# Designing a nanobody against a HicB-like antitoxin

Our target is a HicB-like antitoxin domain-containing protein from the Terrabacteria group.

Target sequence: MQKITSNLPLSYYMELKYQIILIPDPSGGYVATIEELPGCLSQGDSIEEALDNIAEAKELWLECTYENKQEIELPRTSGNFERYIIRYI

Starting nanobody, numbered sequentially along the chain: EVQLQASGGGFVQPGGSLRLSCAASGATSGLVAAGWFRQAPGKEREFVSAIRLTLSGKHYYADSVKGRFTISRDNSKNTVYLQMNSLRAEDTATYYCAWTDNPGNINEYPYWGQGTQVTVSS

The predicted pose of the binder on its target:
Amino acid sequence: MQKITSNLPLSYYMELKYQIILIPDPSGGYVATIEELPGCLSQGDSIEEALDNIAEAKELWLECTYENKQEIELPRTSGNFERYIIRYI
Amino acid sequence: EVQLQASGGGFVQPGGSLRLSCAASGATSGLVAAGWFRQAPGKEREFVSAIRLTLSGKHYYADSVKGRFTISRDNSKNTVYLQMNSLRAEDTATYYCAWTDNPGNINEYPYWGQGTQVTVSS
């Protein structure tokens, strides 16, 4: 059965604190991704740039998913602030 | 597949105006943002402006065009526009429209138009 209605506003999801995964690239810079949001990724030449870019990508990802009435996975970790970790491969 | 048609280029004197348009056709469902880029001969392509196709309509401009250029869209026509005012010689370039269906990577534009020439000269 498909749930086609949600009473939560887009602003609710925009305020959620997702963990950001930074992956150093061998050629330099970082790839940023959010595991709960499939396909939400970006990159930057520095940690600060990558974090700024993933924040922008998250906004658009949420807008698109919300407007298409698709489910949005909530953060798997709880917290009151944005967090990131660096994952080495 | 997605096909893009850019138009509206031409020759104009400094201080003049042009309006570019870019219409998308074909497999357009899923497009989430569109933008304009430009390239002068011998120079690297540079970002000009972009707009989200979502309800927010958030838009972006390169510093060099802020206050002079206005991006807009008509979602019912799958078309984006670039109103270019107060044109300068430095704006002379081939202007390309580009569209993306990837909300997770707003900096990656896989679909490109063929370009339209803008020439600003006295």
């Amino acid at each position: 059965m498909q749930k086609i209605t949600s009473n939560l506003p887009l602003s609710y999801y925009m305020e959620l604190k997702y963990q950001i995964i930074l992956i150093p690239d061998p050629s330099g810079g970082y790839v940023a991704t959010i595991e709960e949001l499939p396909g939400c990724l970006s990159q930057g030449d520095s940690i600060e740039e990558a974090l700024d870019n993933i924040a922008e990508a998250k906004e658009l990802w949420l807008e698109c998913t919300y407007e298409n009435k698709q489910e949005i996975e909530l953060p798997r970790t709880s917290g009151n602030f944005e967090r990131y970790i660096i994952r080495y491969i | 597949e997605v096909q893009l048609q850019a138009s509206g280029g031409g020759f104009v004197q400094p201080g003049g105006s042009l309006r570019l348009s870019c219409a998308a056709s074909g497999a357009t469902s899923g497009l989430v943002a569109a933008g304009w880029f430009r390239q002068a001969p011998g120079k690297e392509r540079e970002f000009v402006s972009a707009i989200r196709l979502t309800l927010s309509g958030k838009h972006y401009y390169a510093d060099s065009v802020k206050g002079r250029f206005t991006i807009s869209r008509d979602n019912s026509k799958n078309t984006v526009y670039l109103q270019m005012n107060s044109l300068r010689a430095e704006d002379t370039a081939t202007y390309y429209c580009a569209w993306t269906d990837n909300p997770g990577n707003i900096n990656e534009y896989p679909y490109w138009g063929q370009g339209t020439q803008v020439t600003v000269s006295s």

Every structure and every effect on binding here is a computed estimate, untested by experiment.

## Mutant 1: N105F

We begin in the nanobody's CDR3 loop, where N105 only grazes the target's L41. Under N105F, the interface is predicted to become stronger, so this mutant becomes our template, the best design so far.

The new ring rests against target L60. Its neighbors gain contacts too: binder P103 with target A57, binder I106 with target E56, and binder N107 through a hydrogen bond to target S42. Covering a leucine with a nonpolar ring probably helps seat the whole loop.

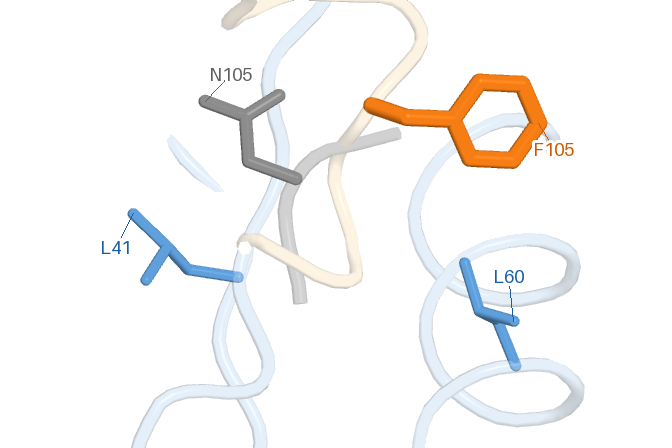
N105F near target L41 and L60, with the old side chain in gray, the new one in orange and target residues in blue. Only one of the repeated predictions is pictured each time, with dashes for its possible hydrogen bonds; only those that persist from model to model count as bonds in the text.

## Mutant 2: R52F

Over in CDR2, binder R52 forms salt bridges with target E56, E59 and E63 and lies against L60 and E63. We try R52F. Its probable effect on binding is a large impairment, and we keep the template.

The mutant has no reliable modeled placement on the target, so we have no new contacts to read. A rigid, bulky ring may fit poorly where a flexible chain runs among the glutamates.

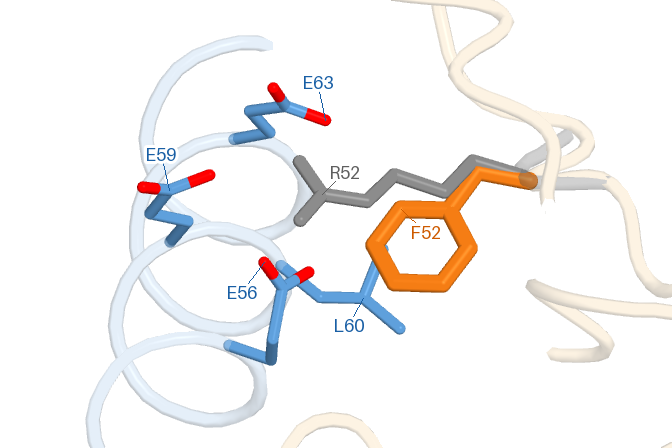
R52F laid onto the template's pose, with target E56, E59, L60 and E63.

## Mutant 3: L55Q

Binder L55, also in CDR2, touches target E67 and hydrogen-bonds to it through the backbone. In simulations of the complex, the L55Q mutant binds about as favorably as the template, which stays.

Glutamine keeps both interactions. A backbone hydrogen bond needs no particular side chain, which may explain why the added polarity matters so little.

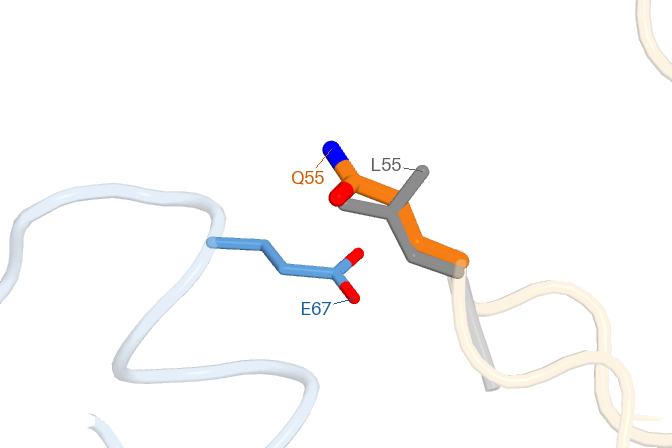
L55Q beside target E67.

## Mutant 4: P103Y

Back in CDR3, binder P103 sits against target A57, L60 and W61, and we replace it with tyrosine. The predicted affinity of the P103Y mutant is higher than the template's. We carry it forward, making the template N105F/P103Y.

Tyrosine keeps L60 and W61 and trades A57 for C64, while binder I106 picks up target N53. These leucine, tryptophan and cysteine side chains make a nonpolar patch on a target helix, and a broad ring plausibly covers it better than proline can.

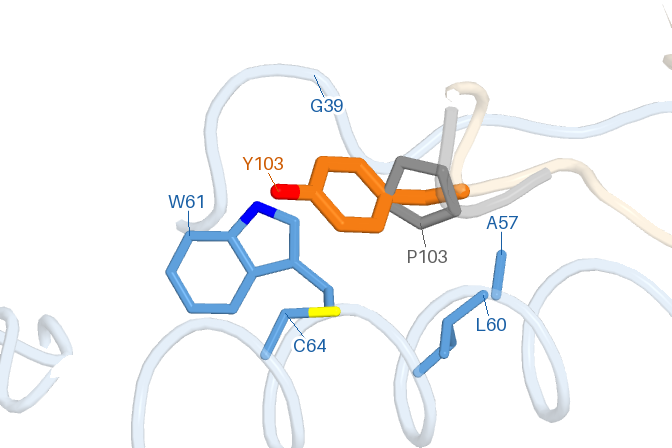
P103Y with target G39, A57, L60, W61 and C64.

## Mutant 5: L55H

Now we put histidine in place of binder L55, which meets target E67 through packing and a backbone hydrogen bond. Under L55H, we expect the interface to be neither appreciably stronger nor weaker, and the template stands.

Histidine makes the same two interactions. Its ring can form hydrogen bonds of its own, but it apparently finds no additional partner here.

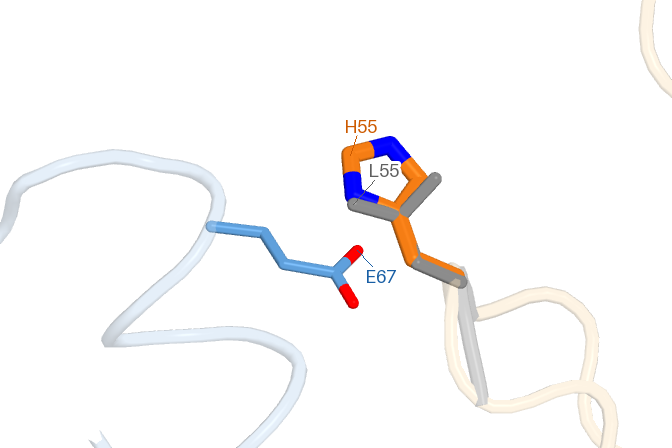
L55H beside target E67.

## Mutant 6: R52Y

Here tyrosine replaces binder R52, the arginine that touches target L60 and pairs with E56, E59 and E63. The forecast for R52Y is a severe impairment of binding, so arginine stays.

No trustworthy arrangement of the complex emerges. You might hope that a hydroxyl could engage a glutamate, but tyrosine fares as phenylalanine does. That points toward the shape of the ring as a shared problem.

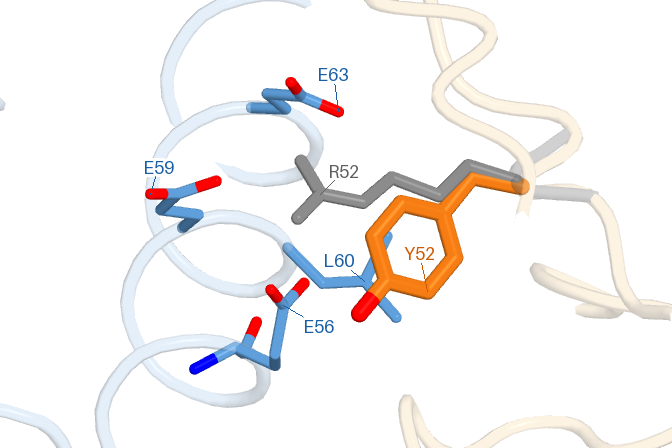
R52Y overlaid on the template's pose, among target E56, E59, L60 and E63.

## Mutant 7: G104Y

Binder G104, between the two aromatic residues we have added to CDR3, makes only glancing contact with target L41, S42 and A57. In simulations, the G104Y mutant binds far less favorably than the template, and we set it aside.

Its position on the target is too uncertain to interpret. Glycine has no side chain, and the likely explanation is that the space next to the target's strand cannot take something as large as tyrosine.

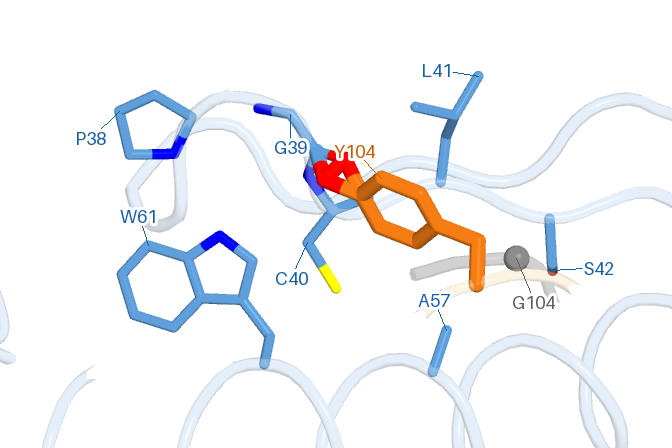
G104Y with nearby target residues, including L41, S42, A57 and W61.

## Mutant 8: Y103F

Binder Y103 lies across target L60, W61 and C64, and Y103F removes just its hydroxyl. The computed affinity comes out about the same as the template's, so we retain tyrosine.

Phenylalanine touches the same three residues. This is a clean comparison, and it suggests that the benefit at this position comes from the ring, with little owed to the hydroxyl.

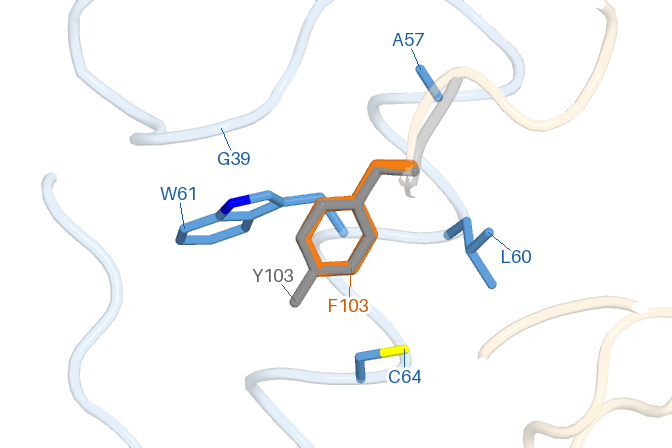
Y103F with target G39, A57, L60, W61 and C64.

## Mutant 9: R52E

R52E reverses the charge of the binder arginine that bridges target E56, E59 and E63 beside L60. Under this substitution, the interface is predicted to become much weaker. The template is unchanged.

The modeling settles on no dependable pose, but the chemistry offers a reason. We are putting a negative charge among three other negative charges, and they would be expected to repel it.

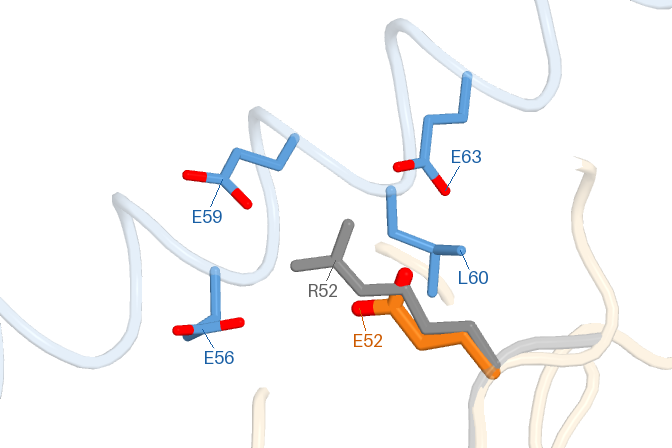
R52E superimposed on the template's pose, facing target E56, E59, L60 and E63.

## Mutant 10: G104D

We return to binder G104, with its faint contacts to target L41, S42 and A57, and try aspartate. For G104D, the prediction is a probable improvement in binding. Our template becomes N105F/P103Y/G104D.

Aspartate nestles against L41 and S42 and forms a hydrogen bond with S42. It seems short enough for a space that tyrosine does not suit, and its carboxylate has a polar partner within reach. Notice that an acidic residue can work against this glutamate-rich target when its immediate neighbors are uncharged.

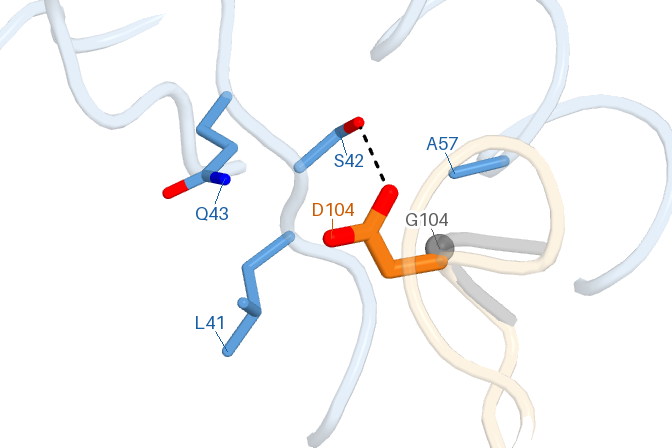
G104D with target L41, S42, Q43 and A57.

## Mutant 11: R52M

Methionine now takes the place of binder R52, with its salt bridges to target E56, E59 and E63 and its contact with L60. In simulations, the R52M mutant binds about as favorably as the template, and we stay with arginine.

Methionine makes no salt bridges, but it lies along target E59 and L60. Meanwhile, binder K58 gains packing against target E59, and binder T54 loses its contact with target E67.

So the positive charge appears dispensable here. Arginine and methionine share a long, flexible chain that reaches L60, and that may be what the aromatic rings cannot imitate. Glutamate is flexible too, but presumably its charge rules it out.

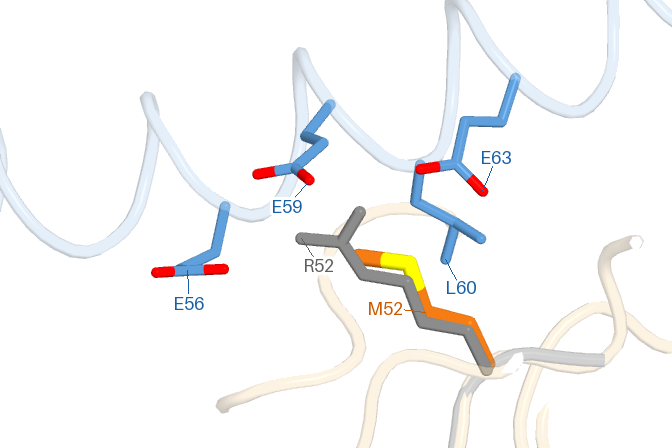
R52M with target E56, E59, L60 and E63.

## Mutant 12: F105R

In the current template, binder F105 rests on target E56 and L60. We change it to arginine. The F105R mutant's predicted affinity is far lower than the template's, so phenylalanine remains.

There is no convincing docked structure for this mutant. A salt bridge to E56 looks attractive on paper, but losing the ring and bringing a charge up against L60 probably costs more than it could return.

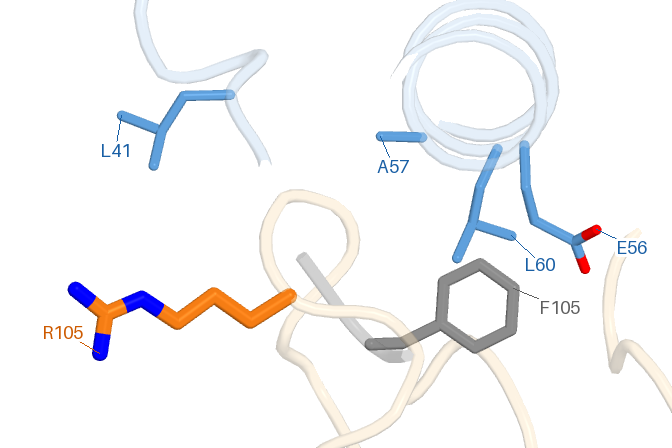
F105R with target L41, E56, A57 and L60.

## Mutant 13: F105E

What about glutamate in place of binder F105, against the same target E56 and L60? Under F105E, we expect a much weaker interface, and we do not adopt it.

Again the binder's placement is unresolved. Repulsion from E56 may contribute, but since both charges fare badly, the simpler inference is that this position favors a nonpolar surface.

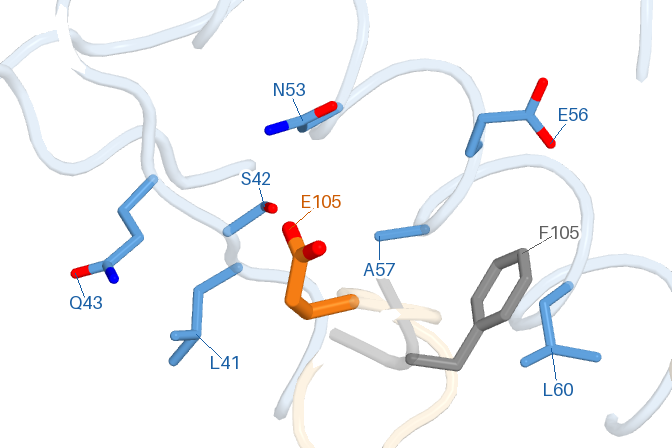
F105E laid onto the template's pose, with target residues including L41, S42, E56 and L60.

## Mutant 14: L55I

L55I swaps in an isomer of binder L55, the residue that touches target E67 and shares a backbone hydrogen bond with it. The modeled effect on binding is a probable wash, and leucine stays.

Isoleucine preserves both interactions. Moving the branch closer to the backbone seems to make no real difference, so the fit here is unlikely to be tight.

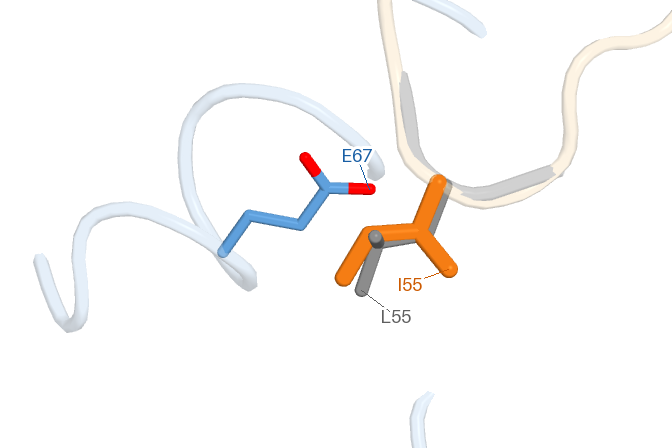
L55I beside target E67.

## Mutant 15: D104E

Binder D104 contacts target L41 and S42 and hydrogen-bonds to S42. D104E keeps the charge and adds one methylene group. In simulations, this mutant binds far less favorably than the template, so we keep aspartate.

Glutamate still touches L41 and S42, but its hydrogen bond moves to the backbone of target Q43. Binder N107 loses its own hydrogen bond to target S42, and binder I106 loses contact with target E56. The extra length apparently disturbs the rest of the loop, so even a conservative substitution can be costly.

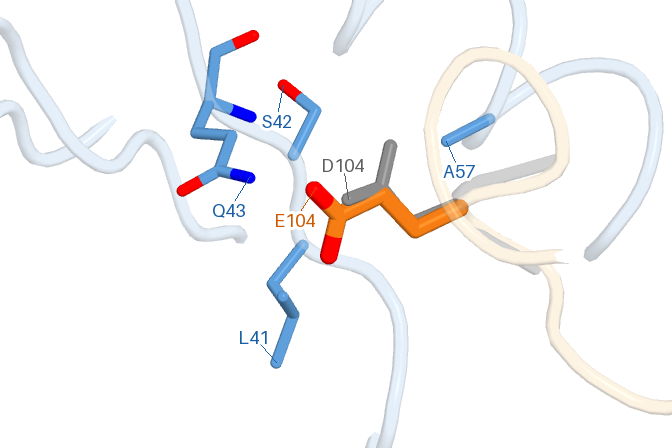
D104E with target L41, S42, Q43 and A57.

## Mutant 16: L55N

We try asparagine at binder L55, whose packing contact and backbone hydrogen bond both involve target E67. The L55N mutant's affinity is estimated to be about the same as the template's, and the template holds.

Both interactions survive. With glutamine, histidine, isoleucine and asparagine all behaving like leucine, the backbone probably does most of the work here.

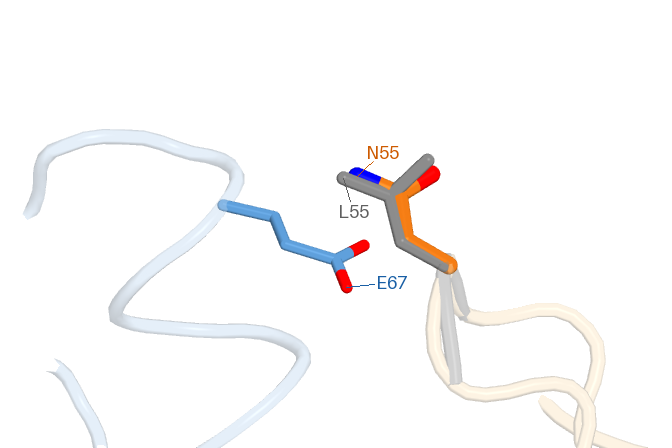
L55N beside target E67.

## What the target wants

The best design overall is N105F/P103Y/G104D, which has a confidently modeled interface and is predicted to bind far better than the starting nanobody.

Final sequence: EVQLQASGGGFVQPGGSLRLSCAASGATSGLVAAGWFRQAPGKEREFVSAIRLTLSGKHYYADSVKGRFTISRDNSKNTVYLQMNSLRAEDTATYYCAWTDNYDFINEYPYWGQGTQVTVSS

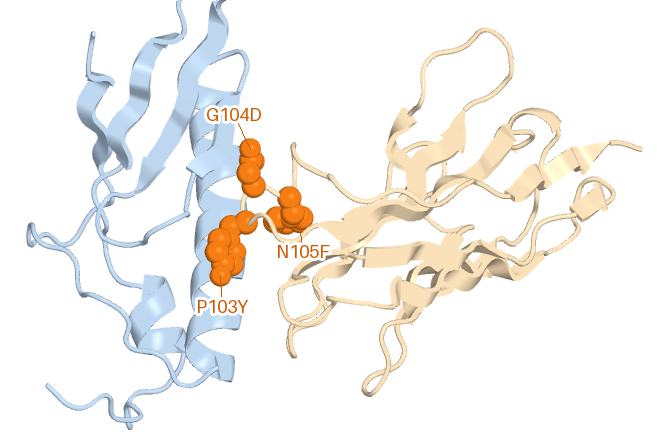
The whole final complex, with the target in pale blue, the binder in pale orange and the side chains that differ from the start as orange spheres.

In CDR3, the predictions favor two rings flanking a short acidic residue. Binder position 103 takes tyrosine or phenylalanine over target L60, W61 and C64, and position 105 takes phenylalanine against target E56 and L60. Between them, aspartate at 104 hydrogen-bonds to target S42. Binder I106 and N107 extend this surface to target N53 and Q43.

In CDR2, the predictions favor a long, flexible residue at binder position 52, either arginine or methionine, while position 55 tolerates every side chain tried. Binder T54, S56, K58 and framework Y60 supply hydrogen bonds and salt bridges to the target's glutamates, and binder V32 touches target L60 and C64, though none of these is tested by substitution.

The models steer us away from aromatic rings or glutamate at binder position 52, from the longer tyrosine or glutamate at 104, and from either charge at 105. Despite the target's many glutamates, the predicted gains come from covering the nonpolar patch around its L60 and placing a side chain of just the length to meet its S42.